# Shaping a nanobody against a bacterial YdhG-like protein

The target, a YdhG-like domain-containing protein: MQYEAKKPEEYLDLLENDWRKERLLDIRRIILEYAPELVESIHYKMLSYGNELIKVFYLNAQKSYVSLYVGTIEKVENSDILLEKFSYGKGCIRIKKSIDISNTGLETFIKQTIDIWRAGGDTSCY

The starting nanobody: EVQLVESGGGLVKPGGSLRLSCAASGRTFSIYTMAWFRQAPGKEREFVSAITWSGSTLYADSVKGRFTISRDNAKNSLYLQMNSLRAEDTAVYYCAAQNEDVLTFYDEFYDYWGQGTLVTVSS

Modelled complex:
Amino acid sequence: MQYEAKKPEEYLDLLENDWRKERLLDIRRIILEYAPELVESIHYKMLSYGNELIKVFYLNAQKSYVSLYVGTIEKVENSDILLEKFSYGKGCIRIKKSIDISNTGLETFIKQTIDIWRAGGDTSCY
Amino acid sequence: EVQLVESGGGLVKPGGSLRLSCAASGRTFSIYTMAWFRQAPGKEREFVSAITWSGSTLYADSVKGRFTISRDNAKNSLYLQMNSLRAEDTAVYYCAAQNEDVLTFYDEFYDYWGQGTLVTVSS
């Protein structure tokens, strides 16, 4: 799924009113509440969170899941345990309809990624 | 499975143009998204451009406005028109494909890869 949005509010307005919007908004809330200094913008037709130097996260609704792009996942200690309920690759976590993110390690993973970024560590998404 | 073969690489002067092609064969009815990546000597592989079966496109910031991706679904072929070439465009260019309707810059999403075609931009 690709949304032709130039600003985050346009992106959110274009989202279908289904479970993907619900999951995306939950993840967005976690990011913005824990790290209000991250700037929300549109890049690569996705929501992005970062500054002028780097993007820490990309967030996008796909056809069958919500994608959270996080840079190299192994940067977070115990990432395999935190993300055990998800399908994920080197740098993207797939949130499927069946997963209730409140019962997973995802929030902890997001917060630890932000903590690494705040400490000057490499969290860049390409 | 799916096989991808790139062609059209070569030597070109700065400011010049080049058109890359990629032919897909095998179980091609399952391909939804195709992409170009590139790798310069001593650098990590980087995203160039992607296109879905329906024609939606994505471009890296460094090539936007200079490169145009296109595809011919009937021929199972992918193209990259490269204009206003610069020395920093010198790289091996890889064709990639995946069987999901996902438009992304992350190479881990692409299941099939070609062997690459060399583009050299030099005086």

The site combines target strands, carrying Met46, Tyr58, Tyr69, Cys92 and Arg94, with loops that include Tyr44, Lys45 and Gly89 to Gly91. The nanobody's CDR3 loop covers most of it, while CDR2 and the framework meet the target's His43 to Lys45. Residues are numbered sequentially along each chain, without an antibody numbering scheme.

None of these binders has been made or tested, so all structures and binding effects are predictions. Each variant is built on and compared with the best design so far, called the template.

## The edges of the interface

Problem: Is the Asp101Ser variant an improvement over the template?

Solution: No, it is predicted to be a large step backward. Asp101 in CDR3 only grazes the target's Met1 and Gln62, and the serine variant cannot be placed reliably on the target. Such light contacts don't explain the loss.

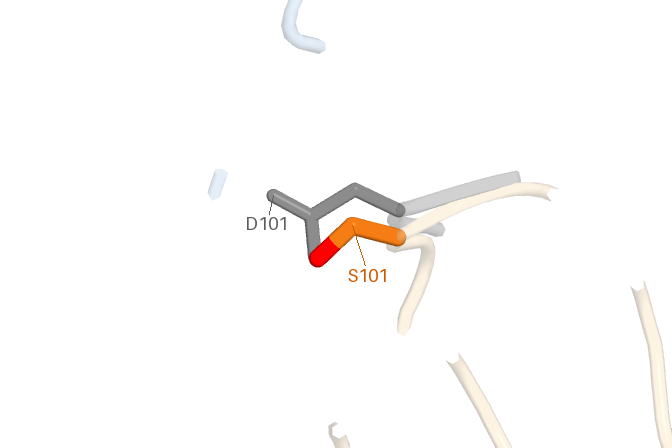
Asp101Ser on the template's pose, with the old side chain gray and the new one orange; target residues, blue in other close-ups, are too distant to draw. Dashes in these pictures mark polar contacts in a single prediction; the text counts only contacts that most of the models share.

Problem: Does the Trp53Arg variant gain or lose affinity?

Solution: It loses predicted affinity. Trp53 in CDR2 has no consistent contact with the target, yet arginine leaves the binding position uncertain. The cost may be indirect, perhaps through loop shape.

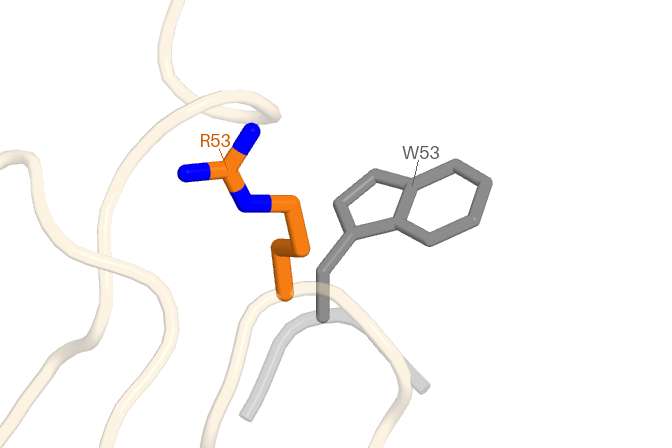
Trp53Arg, with no target residue near enough to draw.

Problem: The claim is that Leu58Tyr makes a better binder. Agree or disagree?

Solution: Disagree; it is expected to bind far worse. Leu58 in CDR2 rests against the target's Tyr44 and Lys45, and no dependable complex emerges with tyrosine. A longer, rigid ring may not fit where leucine does.

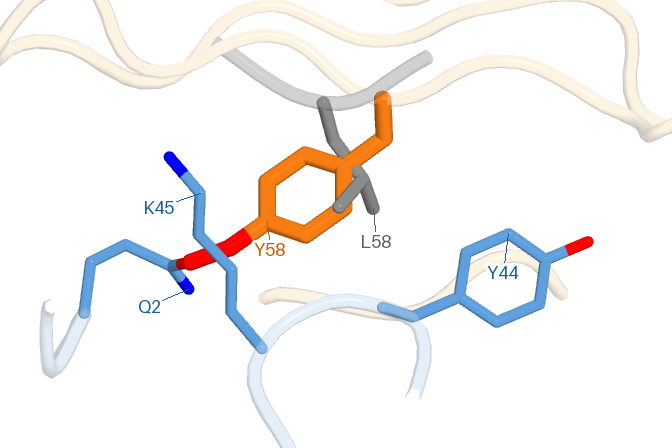
Leu58Tyr beside the target's Gln2, Tyr44 and Lys45.

## CDR3 across the target's strands and loops

Problem: Does Thr104Phe + Asp107Val + Glu108Met damage binding?

Solution: It does; predicted binding suffers badly. In the template, Thr104 hydrogen-bonds to the target's Tyr69, Glu108 bonds to the target backbone from Lys90 to Cys92, and Asp107 has no regular partner. The variant finds no convincing position. Trading polar groups for hydrophobic ones probably sacrifices those bonds, though no single replacement can be blamed.

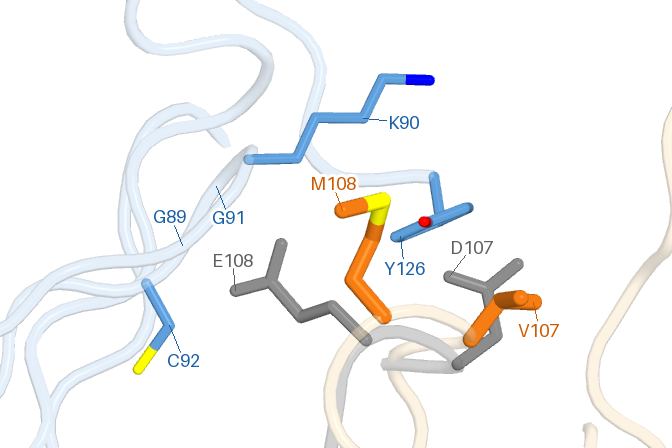
Glu108Met and Asp107Val on the template's pose, near the target's Gly89 to Cys92.

Problem: What's the verdict on Glu100Arg + Tyr106Leu + Asp107Gln?

Solution: Unfavourable, with much weaker predicted binding. The binder's Glu100 hydrogen-bonds to the target's Tyr65, and its Tyr106 to the backbone of the target's Gly71 and Gly91. The variant, whose placement is unresolved, reverses one charge, neutralizes another at position 107 and removes the tyrosine hydroxyl. Any of these could contribute.

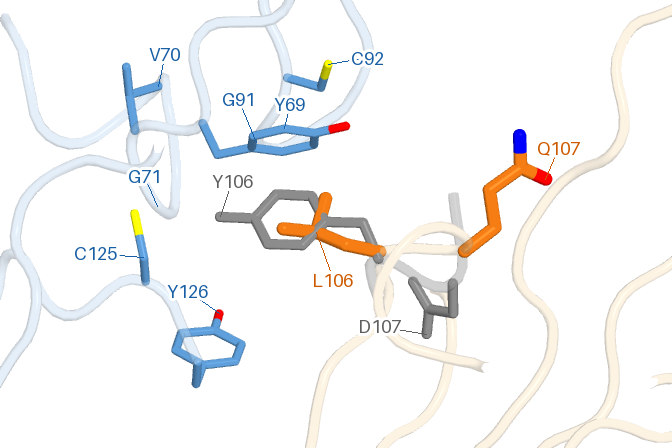
Tyr106Leu and Asp107Gln near the target's Tyr69, Gly71, Gly91 and Cys92.

Problem: Does Tyr106Ile improve on the template?

Solution: No, it is a predicted step backward. Besides its hydrogen bonds, the binder's Tyr106 lies against the target's Tyr69, Gly91 and Cys92. Isoleucine yields no trustworthy complex, plausibly because its short, nonpolar side chain cannot bond to the target backbone.

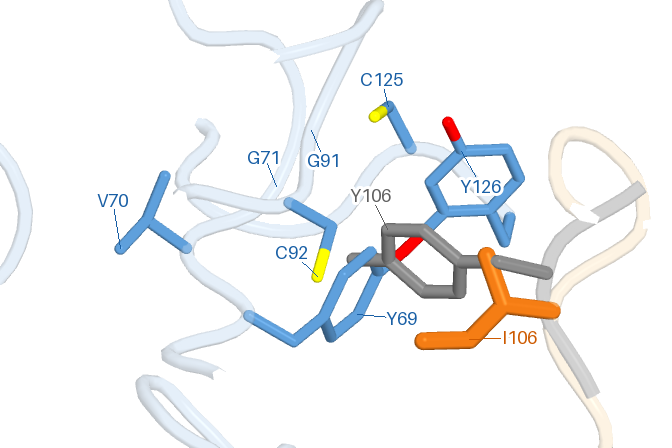
Tyr106Ile with the target's Tyr69 to Gly71, Gly91 and Cys92.

Problem: Does Asp101Met + Phe105Ile + Phe109Met gain or lose affinity?

Solution: It loses a great deal of computed affinity. The binder's Phe105 nestles among the target's Tyr44, Met46, Tyr58 and Tyr126, while its Phe109 meets the target's Tyr69, Cys92 and Arg94. Both rings go, along with the peripheral Asp101, and no clear binding position remains. Lost aromatic packing is one possible cause, but changing position 101 alone is also costly.

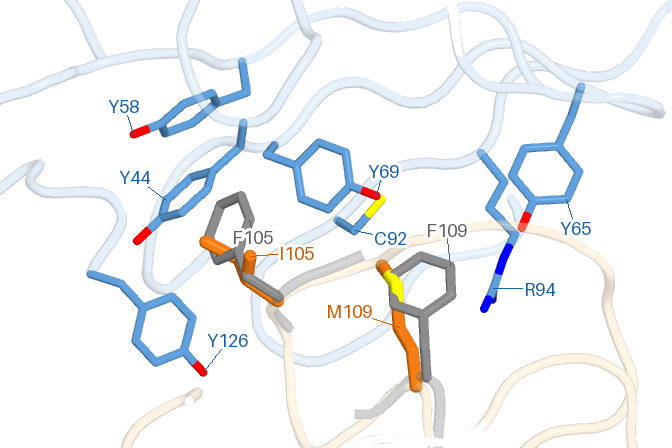
Phe109Met and Phe105Ile on the template's pose, with the target's Tyr44, Tyr58, Tyr69 and Arg94.

Problem: The claim is that Val102Leu + Phe105Lys + Tyr106Phe beats the template. Agree or disagree?

Solution: Disagree; modelled binding is far worse. Val102 touches the target's Gln62 in the template, but the variant's contacts cannot be established. Lysine would bring a charge into the largely hydrophobic pocket around binder position 105, and phenylalanine at 106 lacks a hydrogen-bonding hydroxyl. The three effects cannot be separated here.

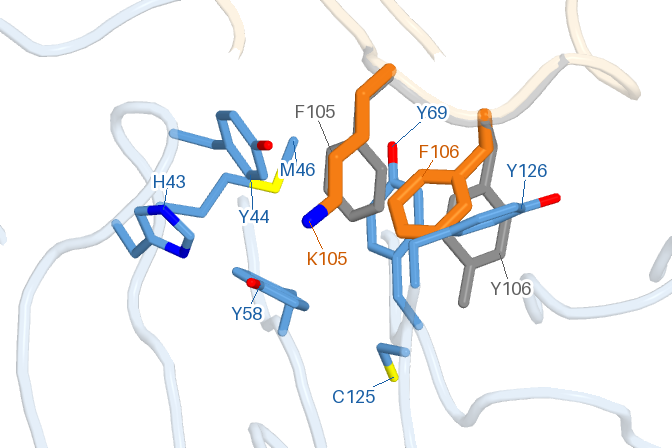
Tyr106Phe and Phe105Lys on the template's pose, with the target's Tyr44, Met46, Tyr58 and Tyr69.

## Around the target's Tyr69 and Cys92

Problem: Does Phe109Val damage binding?

Solution: It doesn't; predicted binding improves greatly, and this variant becomes the template. Phenylalanine at this CDR3 position presses against the target's Tyr69, Cys92 and Arg94, whereas valine only brushes Cys92 and Arg94.

Elsewhere, the binder's Glu108 takes over from Tyr106 in packing against the target's Cys92. The binder also loses the Glu100 hydrogen bond to target Tyr65 and the Val102 packing against target Gln62. The contacts alone don't explain the gain, though a smaller side chain may let CDR3 settle with less strain.

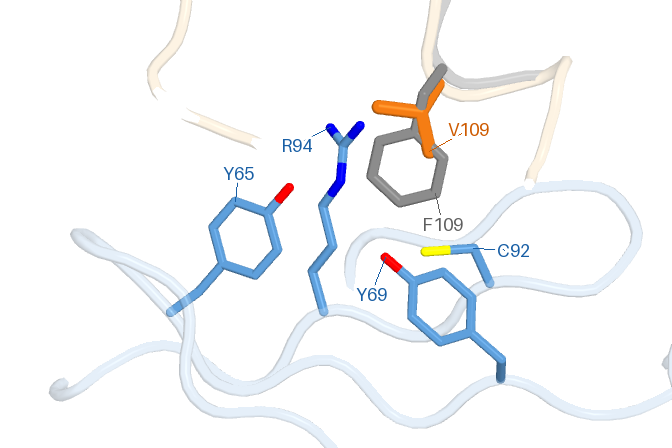
Phe109Val beside the target's Tyr65, Tyr69, Cys92 and Arg94.

Problem: What's the verdict on Tyr59His + Gln98Glu + Tyr106Arg?

Solution: Favourable: predicted binding improves, and all three replacements join Val109 in the template. Position 59 in CDR2 skims the target's Tyr44 before and after, and position 98 in CDR3 has no lasting contact either way. The binder's Tyr106, by now bonded to the target's Val70 backbone, gives way to an arginine that keeps this bond, still lies against target Tyr69 and Gly91, and also reaches Cys92.

The binder's Glu100 gains a salt bridge with the target's Arg94, and its Thr104 and Phe105 close onto the target's Tyr69. Arginine's long, hydrogen-bonding side chain looks well suited to this spot, but the credit belongs to the set.

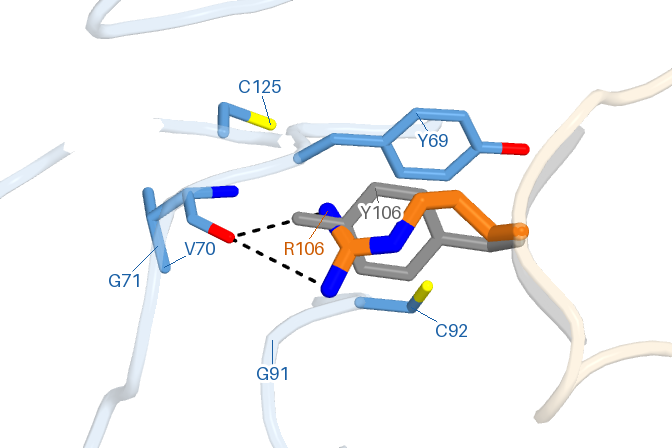
Tyr106Arg with the target's Tyr69, Val70, Gly91 and Cys92.

## The tyrosine-lined pocket and its neighbours

Problem: Is Phe105Lys an improvement over this template?

Solution: No, it is a large predicted step backward. The binder's Phe105 now sits among the target's Tyr44, Met46, Tyr58, Tyr69 and Tyr126. Lysine gives no reliable complex, probably because it removes the ring and offers a charge that is costly to bury.

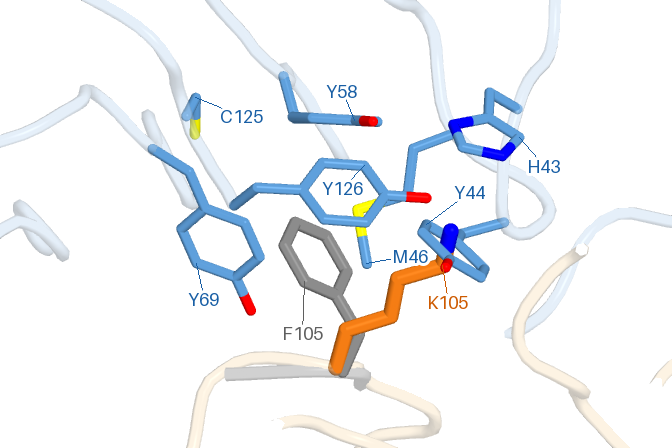
Phe105Lys on the template's pose, among the target's Tyr44, Met46, Tyr58, Tyr69 and Tyr126.

Problem: Does Phe105Leu gain or lose affinity?

Solution: Its predicted affinity falls sharply. Leucine keeps the position hydrophobic, yet the nanobody's placement becomes uncertain. The target's tyrosines seem to need the broad, flat surface that phenylalanine offers.

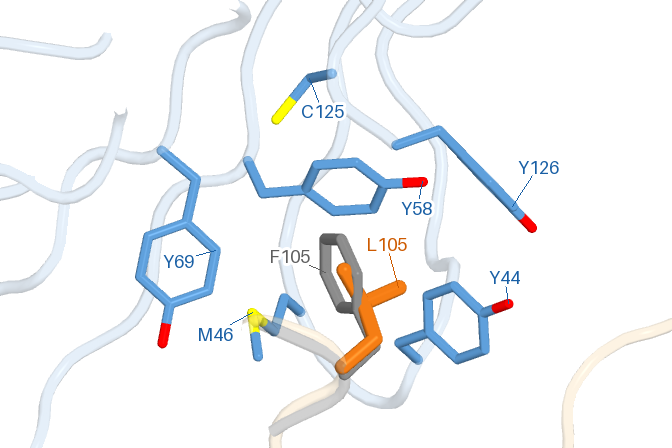
Phe105Leu on the template's pose, with the target's Tyr44, Met46, Tyr58 and Tyr126.

Problem: The claim is that Thr104Gly + Phe105Leu + Glu108Leu binds better. Agree or disagree?

Solution: Disagree; it is predicted to bind far worse. Glycine removes the threonine side chain that meets the target's Tyr69, and leucine at 108 has no polar group for the target backbone at Lys90 to Cys92. No credible complex results. Since Phe105Leu is very damaging alone, the cost of the other two is unknown.

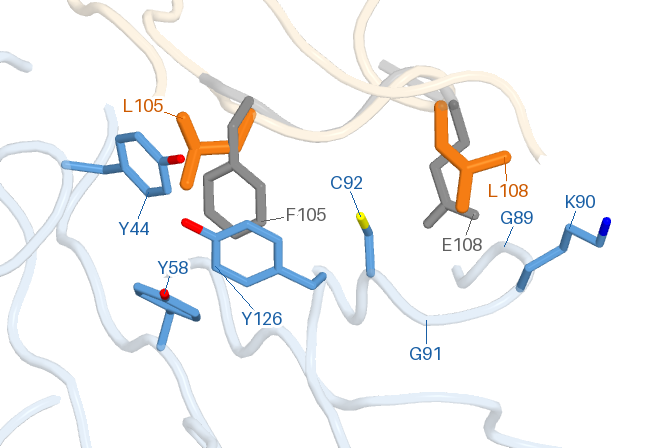
Glu108Leu and Phe105Leu on the template's pose, with the target's Tyr44, Tyr58 and Gly89 to Cys92.

Problem: Does Tyr32Lys + Val102Leu + Phe105His damage binding?

Solution: It does; computed binding suffers heavily. Tyr32 in CDR1 has no stable target contact, and Val102 in CDR3 only skirts the target's Gln62, Tyr65 and Tyr69. The smaller, more polar histidine ring in the pocket is therefore a natural suspect, but it is not tried alone and the variant's contacts are unresolved.

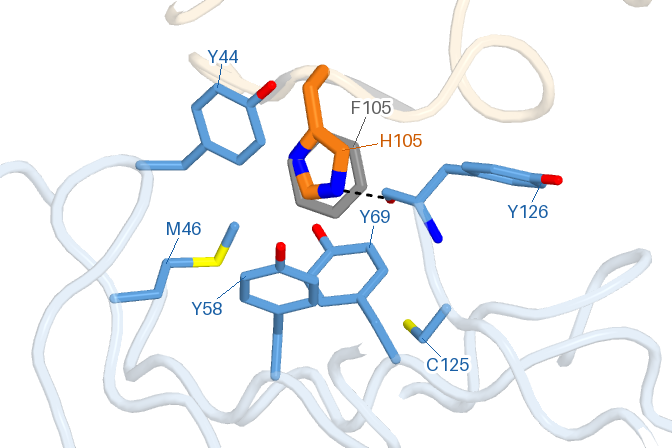
Phe105His among the target's Tyr44, Met46, Tyr58, Tyr69 and Tyr126.

Problem: What's the verdict on Ser56Met + Leu103Asp + Val109Leu?

Solution: Unfavourable, with far weaker binding expected. In the template, Ser56 in CDR2 has no fixed partner, Leu103 leans on the target's Gln2, and Val109 lightly touches the target's Tyr69 and Cys92. The variant cannot be positioned with any certainty. Aspartate may spoil the packing at 103, or leucine may crowd position 109, but neither is isolated.

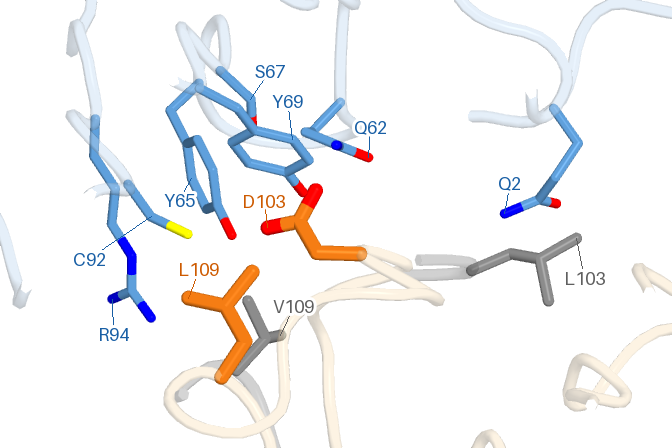
Leu103Asp and Val109Leu on the template's pose, with the target's Gln2, Tyr69, Cys92 and Arg94.

Problem: Does Phe105Tyr improve on the template?

Solution: No, the prediction is a large step backward. Tyrosine keeps the ring that fills the pocket and adds only a hydroxyl, yet no well-defined complex survives. The pocket may lack the room or a hydrogen-bond partner for that group.

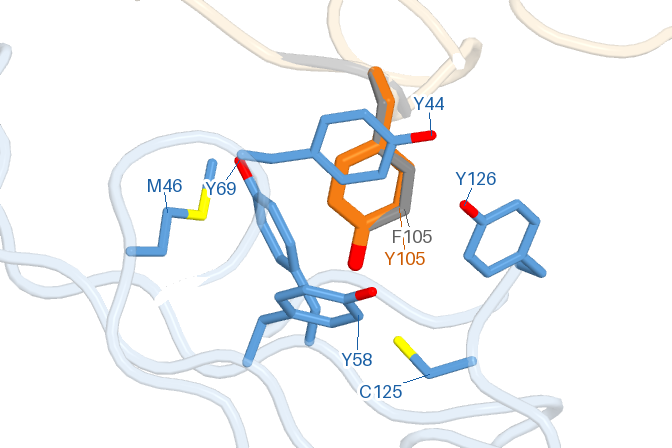
Phe105Tyr on the template's pose, with the target's Tyr44, Met46, Tyr58 and Tyr126.

Problem: Does Arg106Phe gain or lose affinity?

Solution: It loses much of its predicted affinity. Like arginine, phenylalanine lies against the target's Tyr69, Gly91 and Cys92, but the hydrogen bond to the target's Val70 backbone disappears. The binder's Thr104 and Phe105 stop packing against target Tyr69, as does its Glu108 against target Cys92. A new hydrogen bond from binder Ser56 to target Gln2 does not compensate.

Together with the isoleucine result, this suggests that position 106 needs a polar tip that reaches the target backbone, as both tyrosine and arginine have.

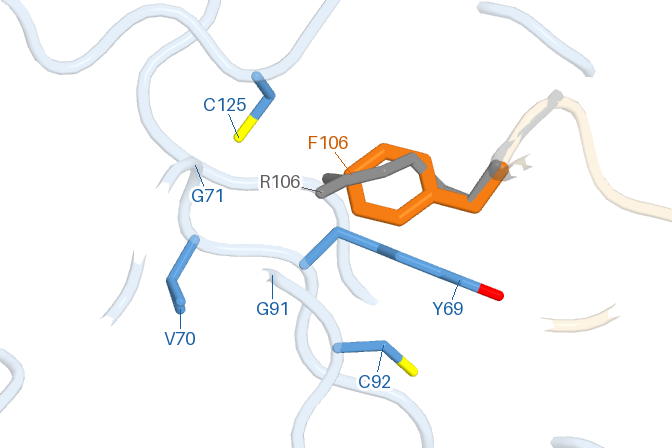
Arg106Phe with the target's Tyr69, Val70, Gly91 and Cys92.

Problem: The claim is that Phe105Gly makes a better binder. Agree or disagree?

Solution: Disagree; it is expected to bind far worse. Glycine has no side chain to set against the target's Met46 and the surrounding tyrosines, and the variant has no clear binding position. The pocket is presumably left empty, and the loop may also become more flexible.

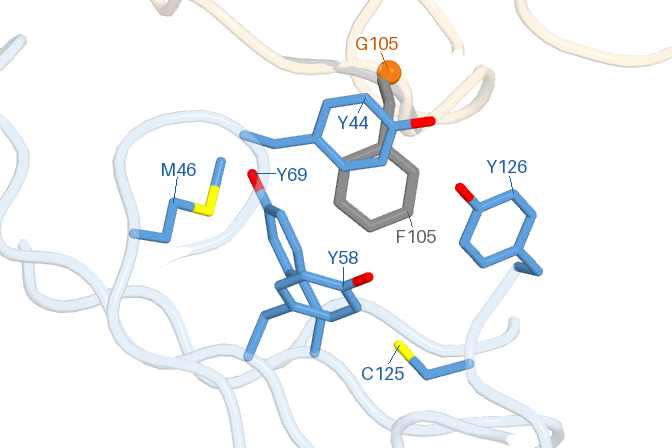
Phe105Gly on the template's pose, with the target's Tyr44, Met46, Tyr58, Tyr69 and Tyr126.

## The interface as a whole

The best design carries Tyr59His + Gln98Glu + Tyr106Arg + Phe109Val. Its interface is modelled with confidence, and it is predicted to bind far better than the starting nanobody.

Its sequence: EVQLVESGGGLVKPGGSLRLSCAASGRTFSIYTMAWFRQAPGKEREFVSAITWSGSTLHADSVKGRFTISRDNAKNSLYLQMNSLRAEDTAVYYCAAENEDVLTFRDEVYDYWGQGTLVTVSS

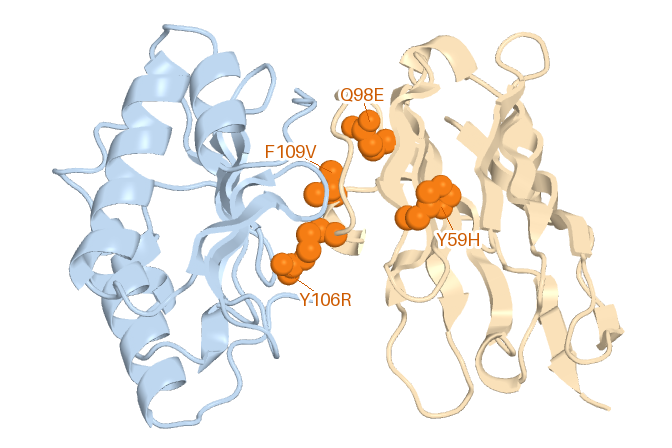
The final complex, with the target pale blue, the binder pale orange and the side chains that differ from the start as orange spheres.

The predictions favour an interface centred on CDR3, with phenylalanine at binder position 105 in the target's tyrosine-lined pocket. At 106 they favour a long side chain that can hydrogen-bond to the target backbone, arginine in the best design. At 109 they prefer a small valine to phenylalanine, even though it touches less of the target.

Around this centre, the favoured binder keeps Thr104 on the target's Tyr69, Glu108 on the target backbone at Lys90 to Cys92, Glu100 paired with the target's Arg94, and Leu103 against the target's Gln2. These four are replaced only in combinations, so their individual worth is less certain. The binder's Phe47, Thr57, Leu58 and Asp61 form a second patch on the target's His43 to Lys45.

The predictions argue against shrinking, charging or adding a hydroxyl to binder position 105, against a purely hydrophobic residue at 106, and against tyrosine at 58. They also favour keeping the binder's Trp53 and Asp101, which show that a residue with little target contact is not necessarily free to change.